# Nanobody mutations against a Mut7-C RNAse domain-containing protein

The target is a Mut7-C RNAse domain-containing protein from Pseudomonadota: METKFLCDAMLARLARYLRAGGYDTALADSASADREVLRQAAVEGRWLITADRKIIEHKAARGRVVMLPHGSLDAQAEVLGKHFAMDWTGRAFSRCLLDNAPLSPVSEQAMDRVPLDVRQSGEAVMQCPSCQRIYWQGSHYRRMMGRLRRWQGAEK

The starting nanobody binder, numbered sequentially along its chain: QVQLVESGGGLVQAGGSLRLSCAASGFDISVWRMEWYRQAPGKEREGVAVISKSGHGTRYADSVKGRFTISRDNAKNTVYLQMNSLKPEDTAVYYCNVPDIKINGDEFDYWGQGTQVTVSA

All structures and binding effects here are computed predictions, not measurements.

## Design 1: E107->Q

Problem: Binder E107, in CDR3, only grazes target R133. What does removing its charge do?

Solution: Predicted affinity is much lower than for the starting design, which remains the current lead. No reliable pose emerges, and so faint a contact does not explain the loss.

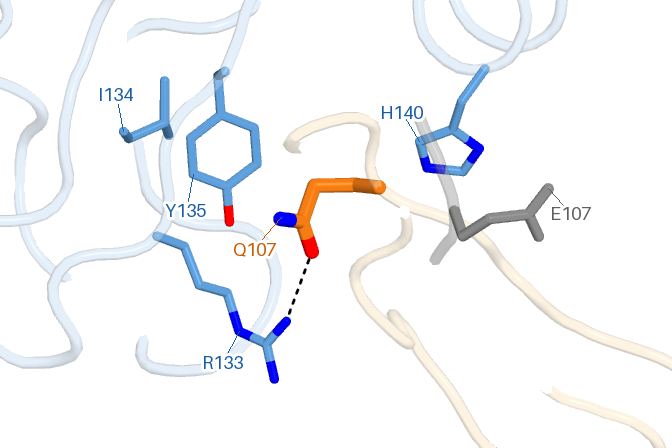
E107->Q near target R133 and H140, with the old side chain gray, the new one orange and target residues blue. In every panel, a dashed line is a polar contact in that particular model; the text counts only contacts that most of the models share.

## Design 2: V50->A

Problem: Binder V50, in CDR2, rests against target M10. How does a smaller side chain fare?

Solution: It comes out far behind in the prediction, with no dependable placement. Alanine may be too short to maintain the hydrophobic contact with M10.

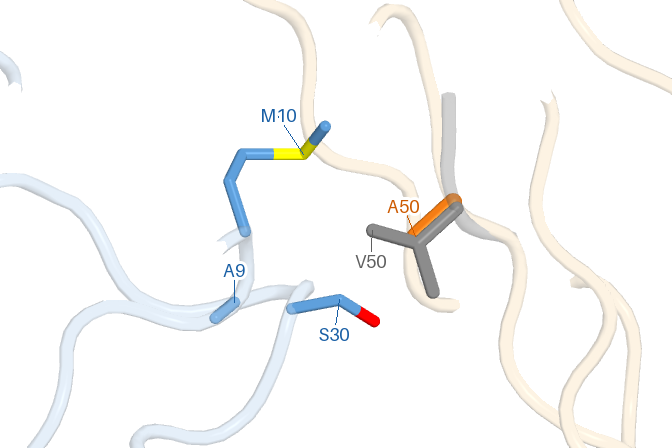
V50->A beside target A9, M10 and S30.

## Design 3: K53->P

Problem: Binder K53, in CDR2, has no consistent contact with the target. What happens with proline here?

Solution: The mutation is predicted to impair binding severely, and the pose becomes uncertain. Contacts offer no explanation, though proline's constrained backbone could distort CDR2.

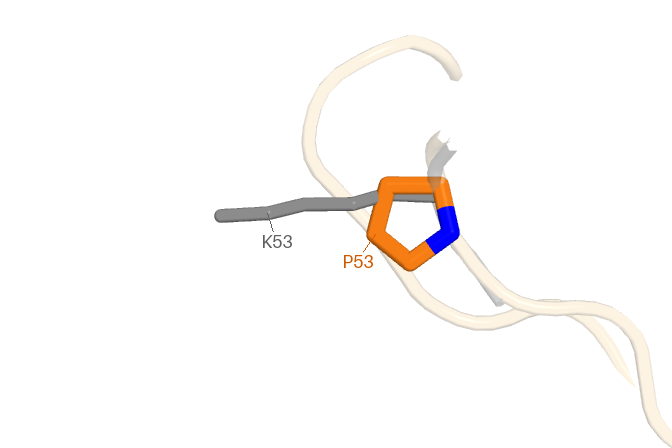
K53->P laid onto the earlier pose, with no target residue close enough to draw.

## Design 4: F108->V

Problem: Binder F108, in CDR3, lies against target L97, R133 and H140. What follows from swapping its ring for valine?

Solution: Predicted affinity is lower. V108 retains only H140, and binder R59 loses its hydrogen bond to the target S30 backbone. New contacts, including a salt bridge from binder D100 to target R16, apparently cannot replace the ring's broad packing.

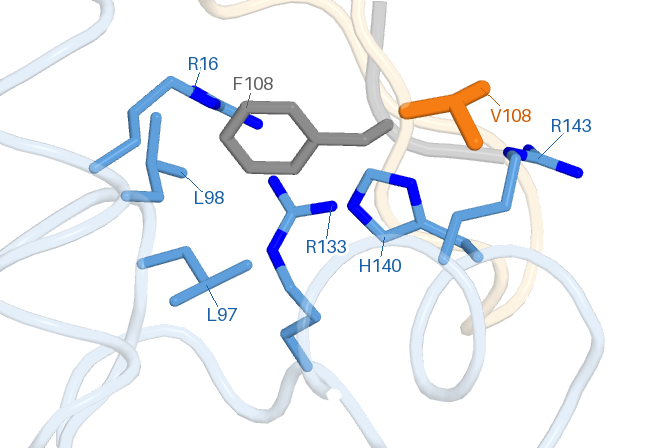
V108 replacing F108 among target L97, R133 and H140.

## Design 5: V50->H

Problem: How does larger, more polar histidine compare with binder V50, which contacts target M10?

Solution: The design falls far behind in the prediction and has no trustworthy pose. Since alanine also fares poorly, this spot probably favors valine's combination of size and hydrophobicity.

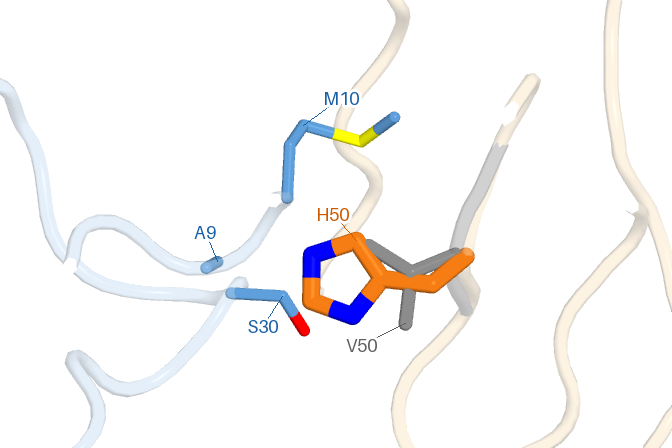
V50->H laid onto the earlier pose, near target A9, M10 and S30.

## Design 6: D106->Q

Problem: Binder D106, in CDR3, touches target G138 and hydrogen-bonds to the S139 backbone. What does a longer, neutral amide do?

Solution: It is predicted to impair binding, and its placement is unresolved. Target S139 lies near the start of a helix, where exposed backbone NH groups may favor a negative charge.

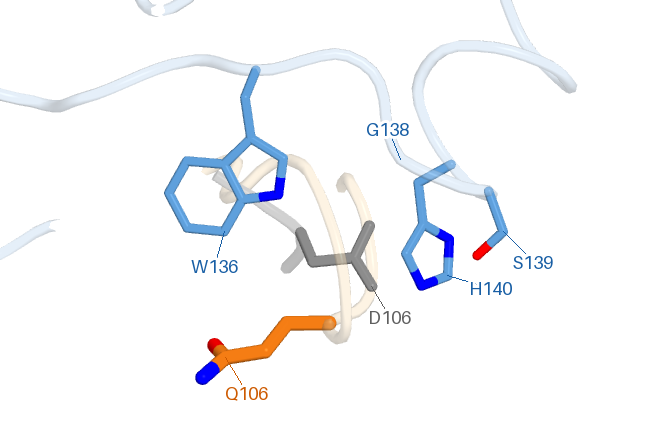
D106->Q near target G138, S139 and H140.

## Design 7: I103->G

Problem: Binder I103, in CDR3, just brushes target R133. What if its side chain is removed?

Solution: Predicted affinity is higher, making this the current lead. G103 forms a backbone-to-backbone hydrogen bond with target I134, and binder V50 gains contact with target A9. Glycine's small size and flexibility probably let CDR3 settle against the target strand carrying I134.

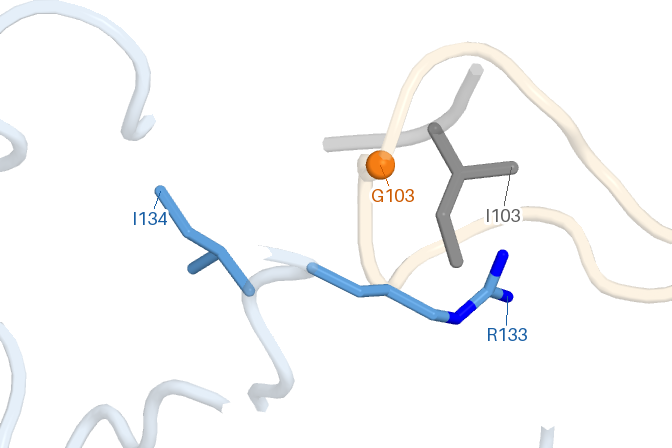
I103->G beside target R133 and I134.

## Design 8: G103->V/G105->P/F108->N

Problem: In the current lead, binder G103 and G105 both hydrogen-bond to target I134, backbone to backbone, while F108 contacts target R16, L97, R133 and H140. How does changing all three turn out?

Solution: The combination comes out behind in the prediction. V103 has no stable contact, P105 leans on target W136, and N108 hydrogen-bonds to target R133 and H140. Losing the I134 pairing and the aromatic ring may both matter, but their effects cannot be separated.

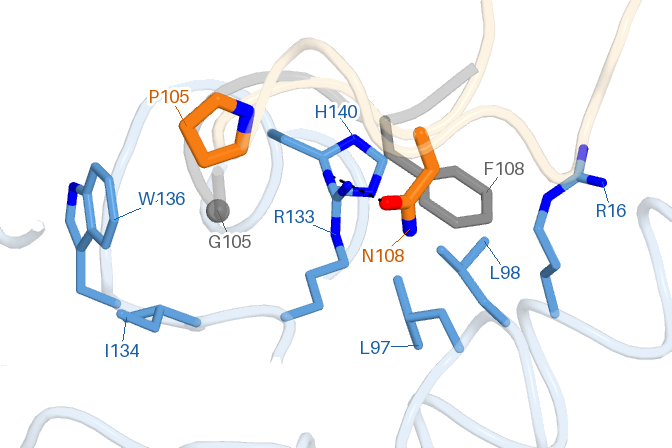
F108->N and G105->P near target L97, R133, I134, W136 and H140.

## Design 9: E107->Q

Problem: With G103 in place, binder E107 hydrogen-bonds through its backbone to target R133. What does glutamine do in this setting?

Solution: It is predicted to improve binding and joins G103 in the current lead. Q107 packs against and hydrogen-bonds to target H140, while binder F108 trades target R16 for F93, Y135 and Y141, an aromatic environment that should suit its ring. The same mutation fares very poorly in Design 1, so its effect appears to depend on the loop arrangement that G103 permits.

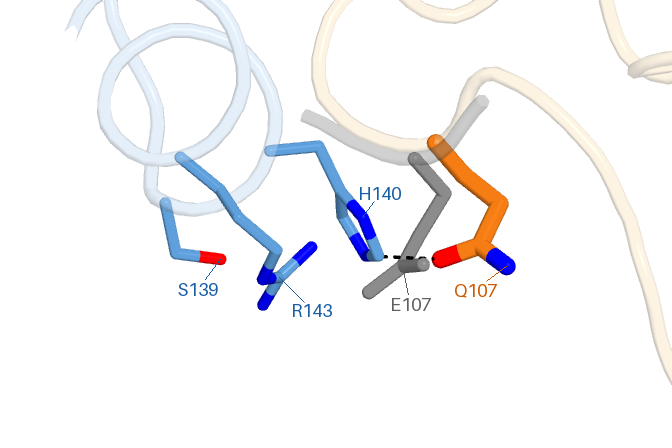
E107->Q near target S139, H140 and R143.

## Design 10: D106->L

Problem: Binder D106 now hydrogen-bonds to both the backbone and side chain of target S139. How does hydrophobic leucine compare?

Solution: Predicted affinity is far lower. L106 sits among target F93, Y135, H140 and Y141, while binder F108 loses Y141. Leucine gives up the charge and hydrogen bonds, and may compete with F108 for the same surface.

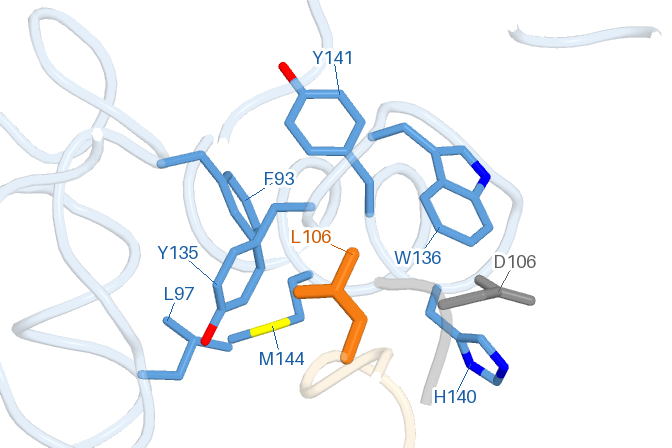
D106->L among target F93, Y135, H140 and Y141, with the old binder laid onto the new pose.

## Design 11: D100->Q

Problem: Binder D100, in CDR3, makes a salt bridge and a backbone hydrogen bond with target R133. What does a neutral replacement do?

Solution: The design lands far behind in the prediction, without a convincing pose. Glutamine cannot form the salt bridge, which probably helps position CDR3.

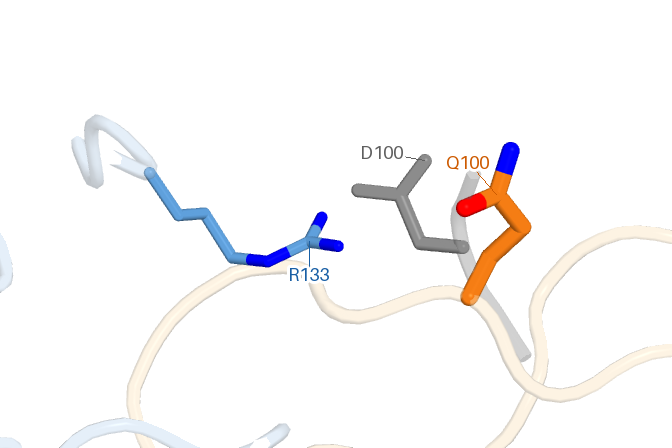
D100->Q laid onto the earlier pose, beside target R133.

## Design 12: D106->M

Problem: How does flexible methionine fare in place of binder D106 and its hydrogen bonds to target S139?

Solution: It is predicted to impair binding greatly. M106 only skims target W136 and H140, binder Q107 loses its hydrogen bond to target H140, and binder F108 loses target Y141. As with glutamine and leucine, the missing negative charge is a plausible cause.

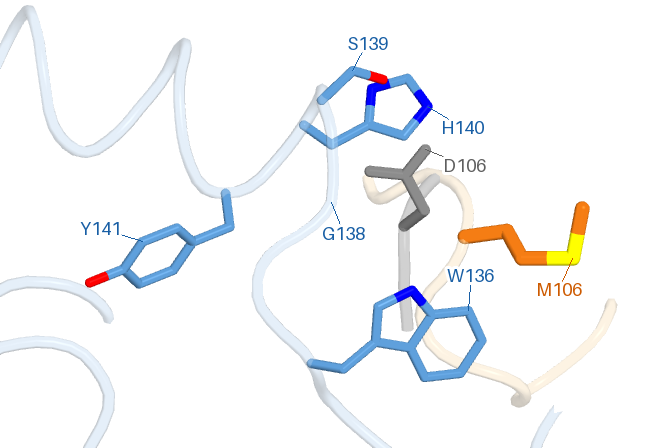
D106->M near target W136, S139 and H140.

## Design 13: I101->T/G103->K/G105->E

Problem: In CDR3, binder I101 lightly touches target R133, and G103 and G105 pair with the target I134 backbone. What do a threonine and two charged residues bring?

Solution: Predicted affinity is much lower. T101 makes no lasting contact, K103 hydrogen-bonds to the target C131 backbone, and E105 only grazes the target. The I134 pairing disappears, as does binder Q107's hold on target H140. Replacing the glycines probably disrupts the loop's fit, though no single mutation can be blamed.

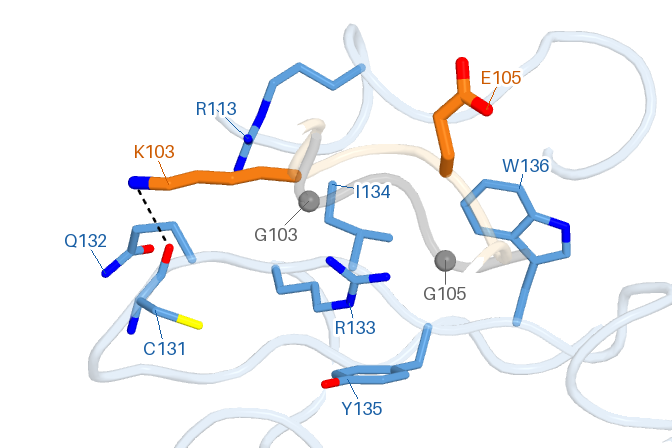
G105->E and G103->K near target C131, R133, I134 and W136.

## Design 14: G105->D

Problem: Binder G105 shares a backbone hydrogen bond with target I134. What happens when it alone becomes aspartate?

Solution: This design comes out far behind in the prediction. D105 rests on target W136, and its bond to I134 is gone. The close backbone approach seems to require glycine's lack of a side chain or its unusual backbone angles.

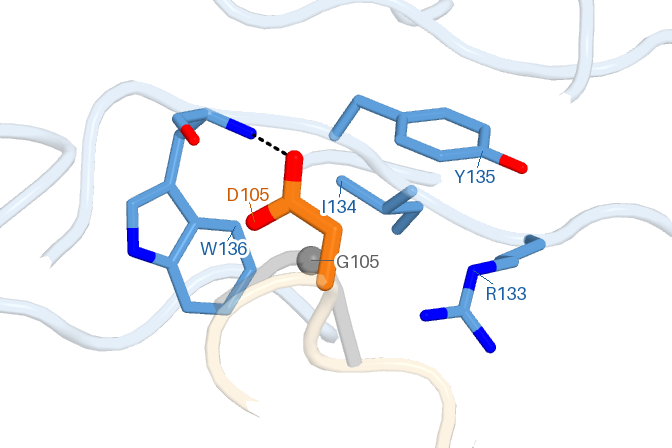
G105->D beside target I134 and W136.

## Design 15: G47->E/G105->S/D106->I

Problem: Binder framework residue G47 sits at the edge of target M10, G105 bonds to target I134, and D106 bonds to target S139. What is the effect of replacing them together?

Solution: The set is predicted to impair binding heavily, and no credible pose is found. Losing G105 and the acid at 106 fits the earlier setbacks, but the individual contributions, including that of E47, are unknown.

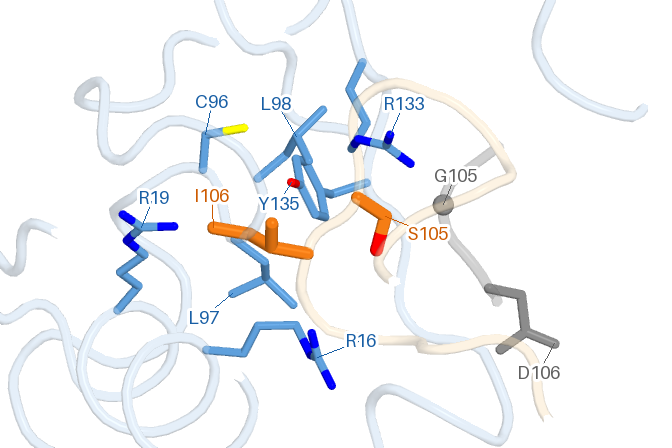
D106->I and G105->S laid onto the earlier pose, with target R16, L97, R133 and Y135.

## Design 16: N97->Q/N104->S/D106->E

Problem: In CDR3, binder N97 grazes target R16, N104 lies against target W136, and D106 hydrogen-bonds to target S139. How do these three conservative mutations fare?

Solution: The design comes out ahead in the prediction and becomes the current lead. Q97 still only brushes R16, S104 makes a backbone hydrogen bond to W136, and E106 packs against W136 instead of bonding to S139. Binder F108 gains a backbone hydrogen bond to target H140 as Q107 loses its own bond to H140. Keeping an acid at 106 may matter more than keeping the S139 bonds, but no mutation can be credited individually.

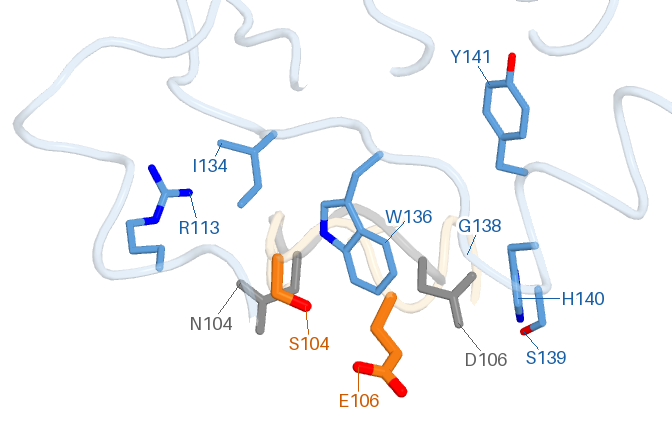
D106->E and N104->S near target W136, S139 and H140.

## The final design

Design 16 is the best overall, carrying N97->Q/I103->G/N104->S/D106->E/E107->Q. Its predicted affinity is much higher than that of the starting design, and its interface is modelled with confidence.

Final sequence: QVQLVESGGGLVQAGGSLRLSCAASGFDISVWRMEWYRQAPGKEREGVAVISKSGHGTRYADSVKGRFTISRDNAKNTVYLQMNSLKPEDTAVYYCQVPDIKGSGEQFDYWGQGTQVTVSA

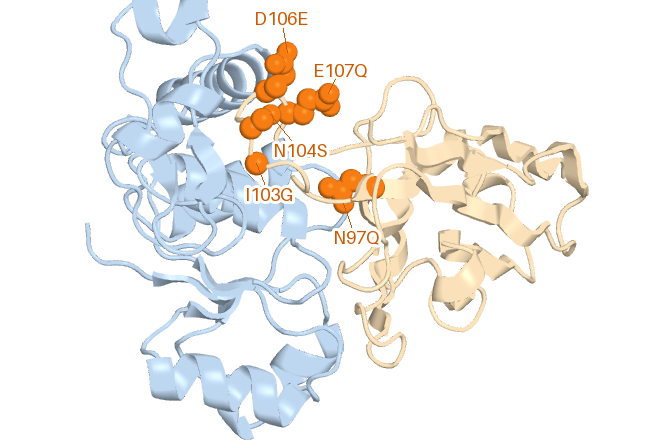
The final complex, with the target pale blue, the binder pale orange and side chains that differ from the start as orange spheres.

## What this target wants from a binder

The predictions favor a CDR3 that lies closely along the target strand at R133 and I134. That calls for glycines at binder positions 103 and 105, to pair with the I134 backbone, and aspartate at 100, to form a salt bridge with target R133.

They also favor an aromatic ring at binder 108, where phenylalanine packs among target F93, L97, Y135, H140, Y141 and M144. Glutamine at binder 107 helps once G103 is present. Binder 106 does best with an acid, although glutamate is tested only alongside Q97 and S104. In CDR2, valine at 50 suits target M10.

The final model also contains salt bridges from binder E44, K65 and D109 to target R147, D52 and R16, respectively, and hydrogen bonds from binder R33 and R59 to the target backbone. These positions are never varied, so their importance is untested.

The predictions argue against side chains at binder 103 or 105, neutral residues at 100 or 106, smaller residues at 108, alanine or histidine at 50, and proline at 53.